Mutations in an antibody Fv modelled against a ThiamineS protein

The target was a ThiamineS protein from Actinomycetes, possibly a single domain of it: MASDPGENRSSATPVTVRFWAAARAAAGVTEAGVSAATVGEARAELVRRIPDLEPLLPLCSVLVDGVRADVDHPLTPGSVIEVLPPFAGG

The starting Fv, numbered sequentially along each chain, was: VH: EVQLVESGPGLVQPSQSLSITCTVSGFSLTSNNVHWVRQSPGKGLEWLGVIIPGSFTHYNAAFISRLSITKDNSKSQVFFKMNSLQPNDTAVYYCDRMDDDSYGFAYWGQGTLVTVSA VL: DVLMTQSPLSLPVSLGDQASISCRSSQTVFIRDGDTMLEWYLQKPGQSPKLLIYKASNRAYGVPDRFSGSGSGTDFTLKISRVEAEDLGVYYCFQQDPDLLTFGGGTKLEIK

Nothing was tested at the bench, and all structures and changes in binding are model predictions.

The first mutant, VH H58T/Y103E, left predicted affinity about the same as that of the starting Fv, which remained the template. VH H58 had rested against target A21 and A22; threonine kept the A21 contact and hydrogen-bonded to the A22 backbone. At VH 103, glutamate only grazed target A88, which tyrosine had lain against. The two changes may have offset each other, or both mattered little.

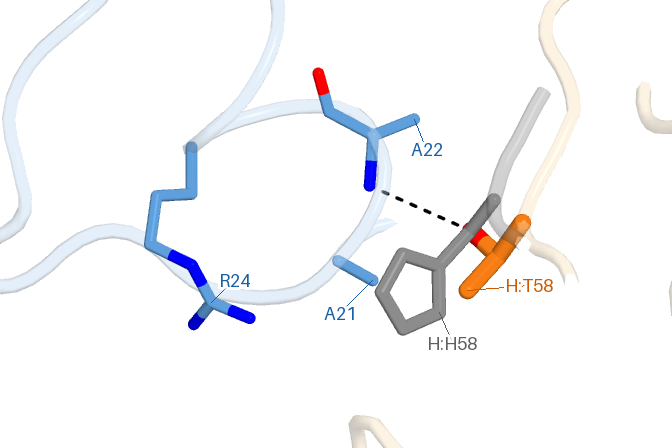
VH H58T near target A21, A22 and R24, with the old side chain gray, the new one orange and target residues blue. Here and below, any dashes link polar atoms that lie close in one sampled model; the description keeps to bonds found in a majority of the models.

VH N33H/I52Y lowered predicted affinity and could not be placed reliably on the target. In the template, VH N33 hydrogen-bonded to the backbone of target P86 and F87, and VH I52 lay against P86. Two larger rings may have crowded this stretch, though neither was tried alone.

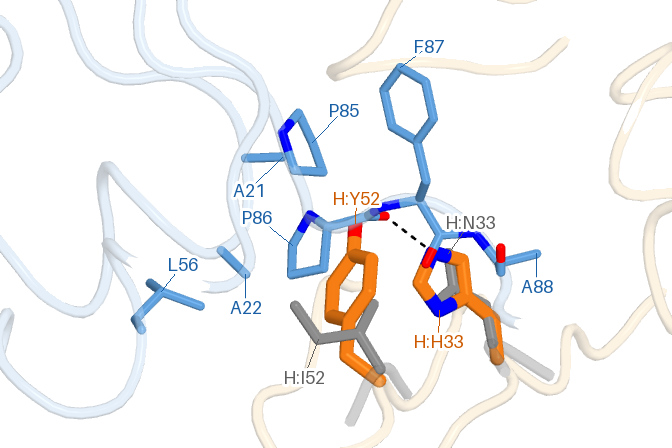
VH N33H/I52Y with target A21, A22, L56 and P85 to A88.

Predicted affinity was far higher for VH N33S with VL R32Y, which became the template. VL R32 had held its positive charge close to target R68. Tyrosine kept the hydrogen bond to target S61, added one to R68 and lay against L63 and L84, so relief of charge repulsion plausibly contributed. VH S33 retained the bond to the P86 backbone and touched F87. Elsewhere, VH D100 and VL D33 gained bonds to the backbone of target G89 and R68, respectively. The shares of the two mutations were not separated.

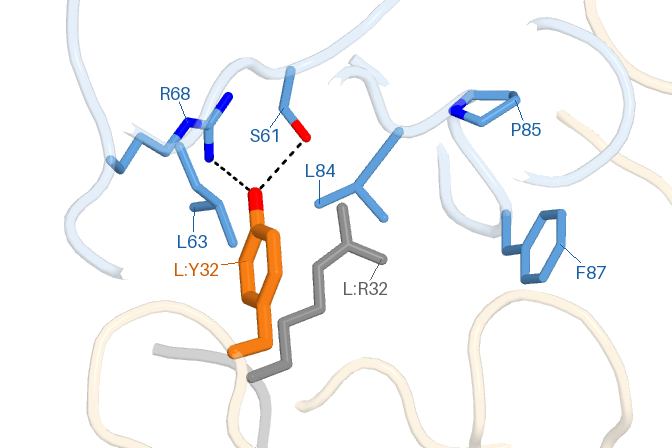
VL R32Y with target S61, L63, R68, L84, P85 and F87.

VH M98Y with VL F30M gave a much lower predicted affinity. VH Y98 met target F87 and A88 as methionine had, and VL M30 made closer contact with L84 than phenylalanine had and also reached F87. However, VH S33 and D100 lost their bonds to the backbone of P86 and G89. A rigid ring at VH 98 may have displaced the target's C-terminal tail.

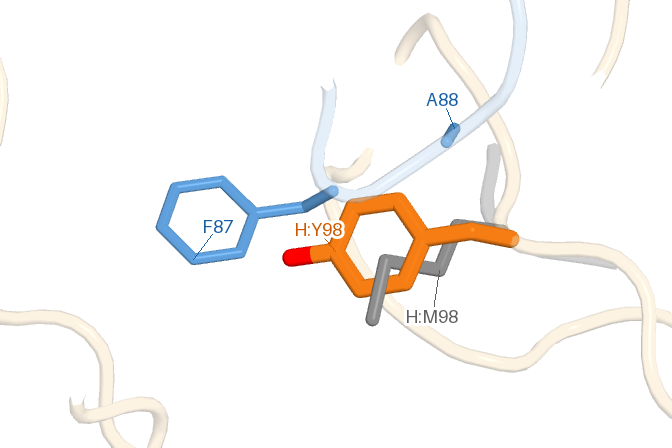
VH M98Y beside target F87 and A88.

With VH H58K and VL L101W, predicted affinity fell sharply, and no dependable binding mode emerged. VH H58 had touched target A21, and VL L101 had touched F87. A long, charged lysine beside an alanine, or a bulky tryptophan beside F87, could have been responsible.

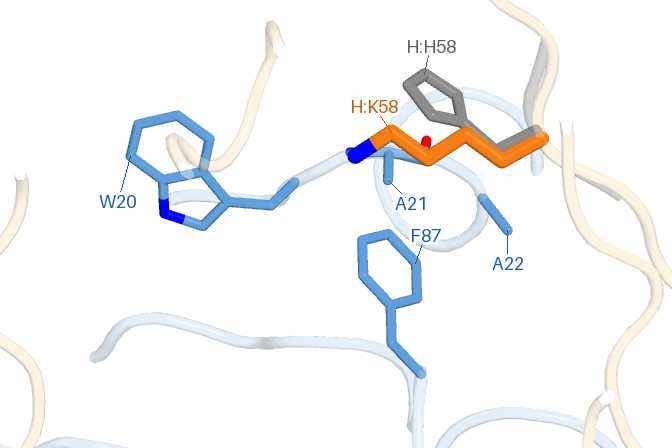
VH H58K, overlaid on the template's pose, with target W20, A21, A22 and F87.

VH P53I/D100E made no appreciable difference to predicted affinity and was not retained. VH I53 kept the proline's contact with target L59 and also reached P86, while VH E100 lost the aspartate's hold on G89. A nonpolar gain may have balanced the lost hydrogen bond.

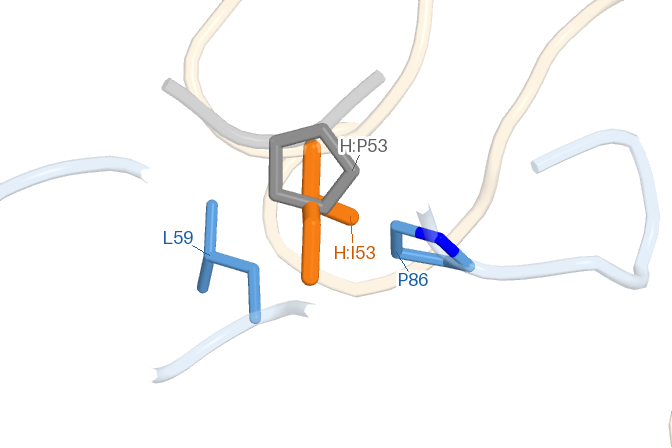
VH P53I next to target L59 and P86.

Combining VH D99E with VL Y32A/D99E reduced predicted affinity. Both glutamates behaved like the aspartates they replaced: VH E99 grazed target A88, and VL E99 kept the W20 contact, the bond to the A21 backbone and the salt bridge to R24. VL A32 gave up the tyrosine's bonds to S61 and R68 and only brushed L63 and G66, making it the likeliest cause.

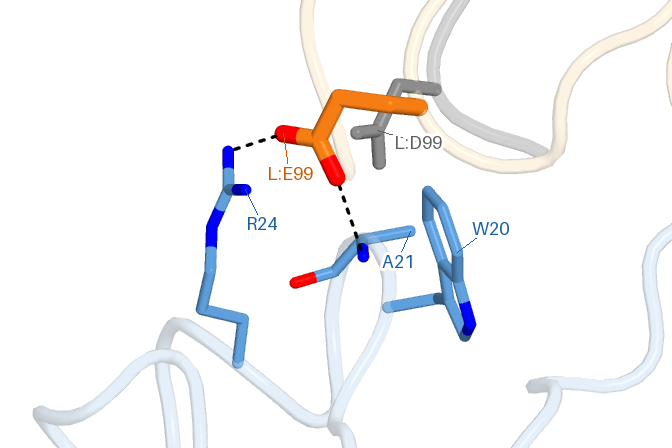
VL D99E with target W20, A21 and R24.

Predicted affinity was far lower for VH P53F with VL P98I, and the arrangement of the complex was uncertain. The VH proline had contacted target L59, and the VL proline W20 and L84. Since isoleucine had been tolerated at VH 53, the likelier problems were the bulk of phenylalanine there or the loss of the compact, loop-stiffening VL proline.

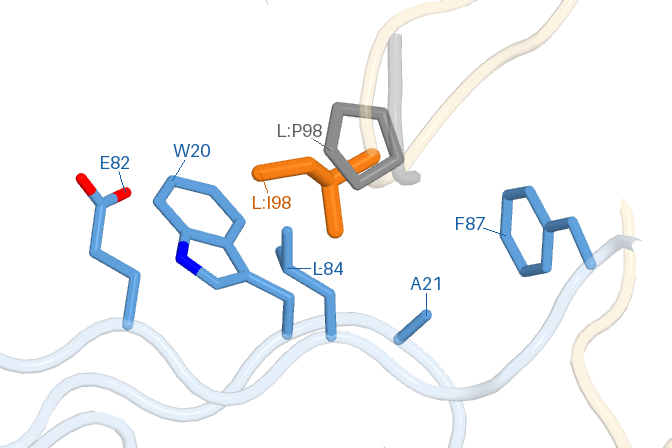
VL P98I with target W20, A21, E82, L84 and F87.

VH F56Y/H58G also had a lower predicted affinity than the template. The ring at VH 56 shifted from target P55 and L56 to L56 and L59, staying on the same nonpolar helix. Glycine at VH 58 lost the histidine's contact with A21 and may have loosened the loop, which suggested that this position needed a side chain.

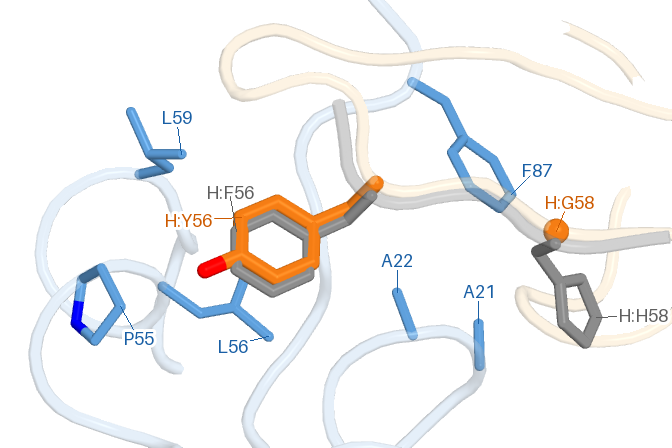
VH F56Y/H58G with target A21, A22, P55, L56, L59 and F87.

VH F56L/H58R caused a large drop in predicted affinity and yielded no trustworthy complex. Leucine removed the aromatic face that had covered target P55 and L56, and arginine put a long cation where histidine had met A21. The result echoed the earlier lysine mutant at VH 58, though both carried a second mutation.

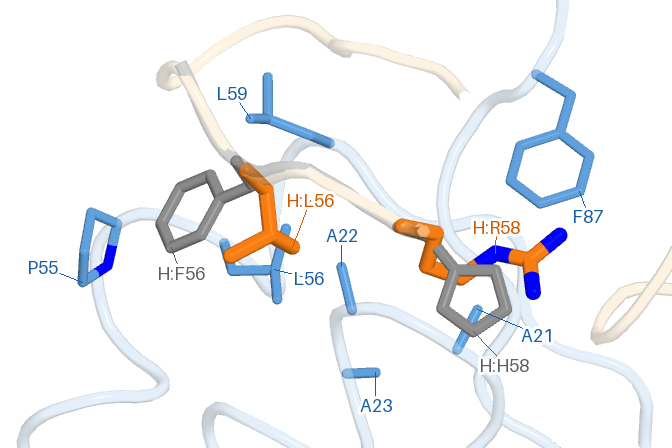
VH F56L/H58R, superimposed on the template's pose, with target A21 to A23, P55, L56, L59 and F87.

Predicted affinity was essentially unchanged by VH V50I/Y103V, and the template was kept. VH I50 touched target F87 as valine had. VH V103 lost the tyrosine's contact with A88, and the bond from VH D100 to G89 also disappeared, so neither interaction seemed essential in this template.

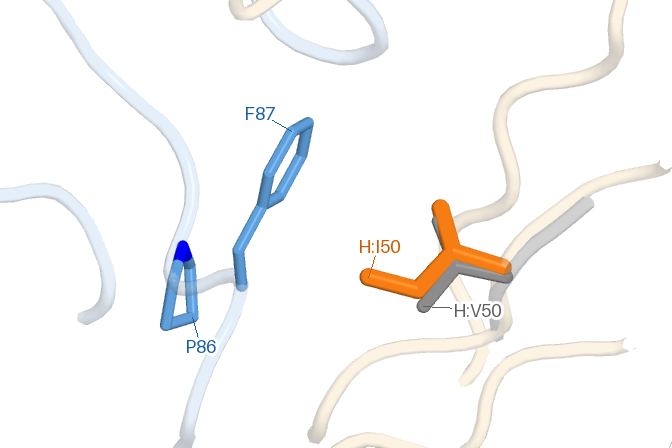
VH V50I beside target P86 and F87.

VH H58I/M98F with VL D33I lowered predicted affinity greatly, leaving the binding mode unresolved. The original residues had contacted target A21, the F87 and A88 pair, and R68, respectively. The mutant again put a ring at VH 98, and isoleucine at VL 33 removed a hydrogen-bonding carboxylate from beside the positive R68. Any of the three mutations could have contributed.

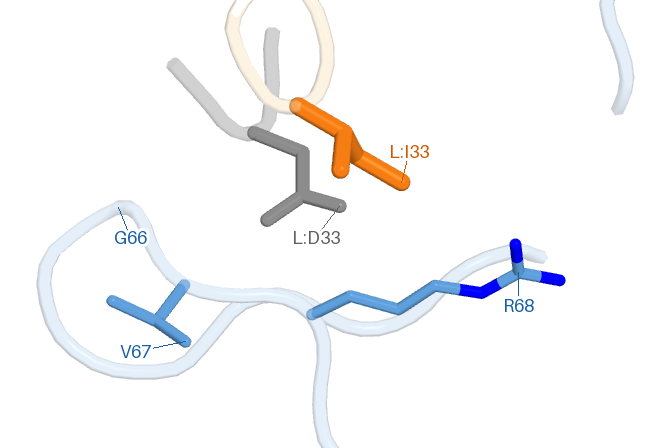
VL D33I with target G66, V67 and R68.

VH N32Y/F56Y raised predicted affinity and became the template. VH Y32 extended the asparagine's contact with target G89 to G90, while VH Y56 again moved from P55 and L56 to L56 and L59. The gain came although VH P53 lost touch with L59 and VH D100 lost its bond to G89. Because F56Y appeared here too, the earlier decline with F56Y/H58G more probably reflected the glycine.

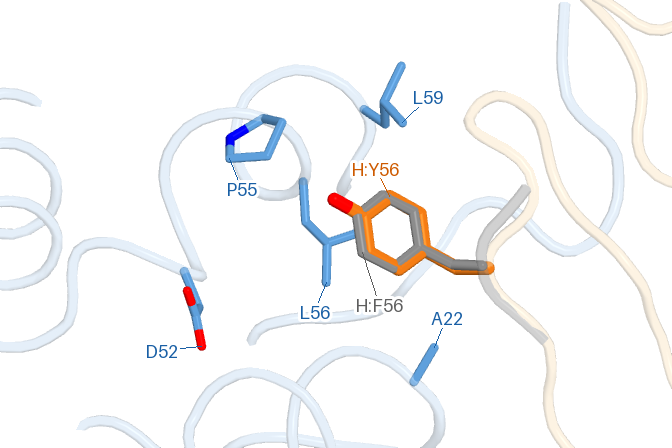
VH F56Y with target A22, D52, P55, L56 and L59.

For VH S33M with VL I31Y/P98L, predicted affinity was much lower and the model settled on no reliable placement. Methionine could not reproduce the serine's hydrogen bond to the target P86 backbone. VL I31 had only skimmed L63, whereas VL P98 had sat against W20 and L84. As before, a bulky residue at VH 33 or a replacement for VL P98 accompanied the loss, without either being isolated.

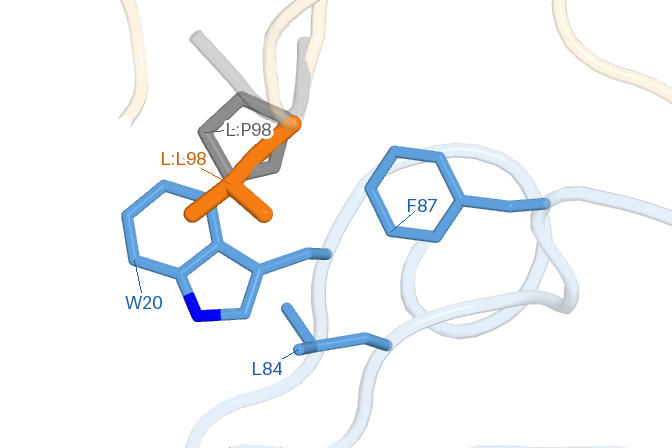
VL P98L with target W20, L84 and F87.

Predicted affinity was higher with VH S33N/H58T and VL Y32N, and this mutant was carried forward. The restored VH N33 bonded to the backbone of target F87 as well as P86, and VH T58 added a bond to the A22 backbone while still touching A21. VL N32 traded the tyrosine's contacts with S61, L63 and L84 for one with F87, so a ring was not required there. VL F30 gained contacts with W20 and F87, and VH Y103 with A88, although VH Y32 left G89 and G90 and VH H35 lost a bond to F87. The gain could not be assigned to one mutation.

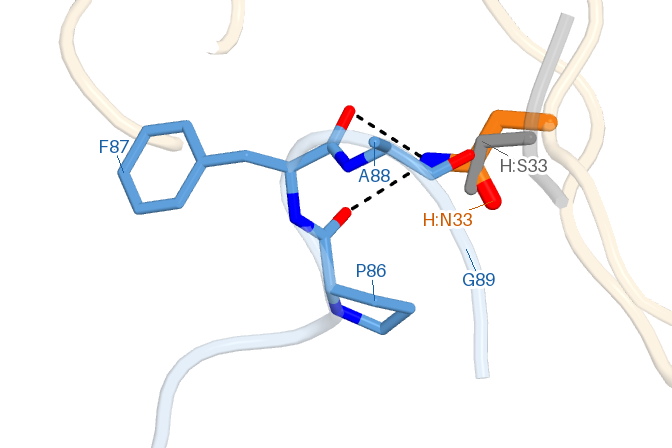
VH S33N with target P86, F87, A88 and G89.

Reverting two positions, VH Y56F and VL N32R, made predicted affinity far lower. VH F56 still met target L56 and L59 but exchanged A22 for P55. VL R32 kept the F87 contact and regained S61 and L84, so lost contacts hardly explained the size of the drop. Returning a positive charge to the vicinity of target R68 may have played a part.

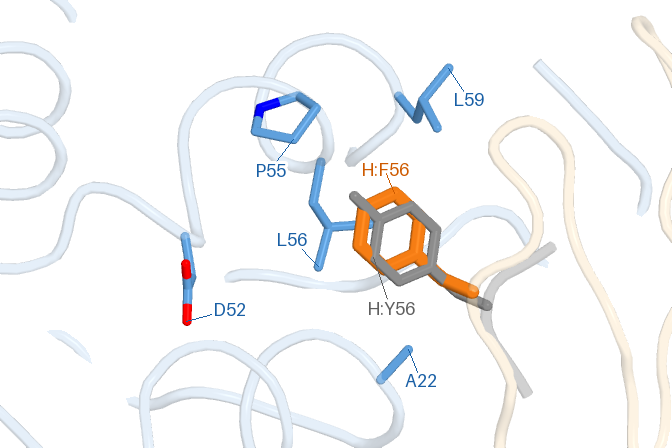
VH Y56F with target A22, D52, P55, L56 and L59.

VH Y56F/Y103Q with VL A60Y likewise gave a far lower predicted affinity. VH F56 again swapped target A22 for P55, VH Q103 kept F87 but lost A88, and VL 60 made no lasting target contact as either residue. Y56F was common to this mutant and the previous one, pointing to a role for the tyrosine hydroxyl, though no hydrogen bond from it was identified.

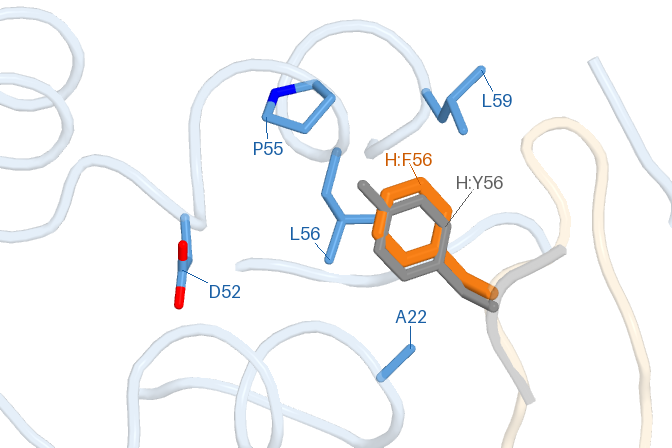
VH Y56F among target A22, D52, P55, L56 and L59.

The best design overall carried VH N32Y/F56Y/H58T and VL R32N, with a confidently modelled interface and a predicted affinity far above that of the starting Fv: VH: EVQLVESGPGLVQPSQSLSITCTVSGFSLTSYNVHWVRQSPGKGLEWLGVIIPGSYTTYNAAFISRLSITKDNSKSQVFFKMNSLQPNDTAVYYCDRMDDDSYGFAYWGQGTLVTVSA VL: DVLMTQSPLSLPVSLGDQASISCRSSQTVFINDGDTMLEWYLQKPGQSPKLLIYKASNRAYGVPDRFSGSGSGTDFTLKISRVEAEDLGVYYCFQQDPDLLTFGGGTKLEIK

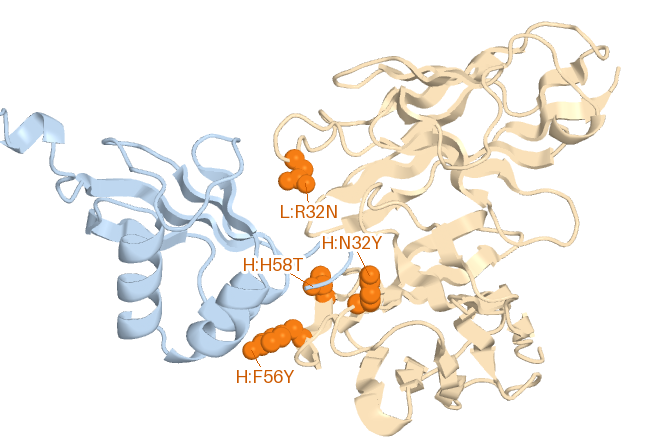
The final complex, with the target pale blue, the Fv pale orange and side chains that differ from the start as orange spheres.

Taken together, the predictions favored a close fit around the target's tail, P86 to G90. VH 33 suited a small hydrogen-bonding residue, asparagine or serine, facing the tail's backbone, while VH S31 bonded backbone to backbone with G90. VH I52 and M98 supplied nonaromatic, nonpolar contacts with P86 and A88, and F87 was surrounded by VH Y103 and VL F30, N32, M37 and Q96. VH Y32 was retained, but its own value was unclear once its contacts had gone.

Beyond the tail, the predictions favored tyrosine at VH 56 against target A22, L56 and L59, a compact polar threonine at VH 58 beside A21 and A22, and proline at VL 98 against W20 and L84. The target's arginines were best met by acidic residues, VL D99 at R24 and VL D33 near R68, with uncharged asparagine or tyrosine at VL 32.

The mutants with lower predicted affinity argued against arginine or alanine at VL 32, bulky residues at VH 33, aromatic rings at VH 52, 53 or 98, long cations or glycine at VH 58, and replacement of VH Y56 or VL P98. Because every mutant combined several mutations, these preferences remained inferences, strongest where the same pattern recurred.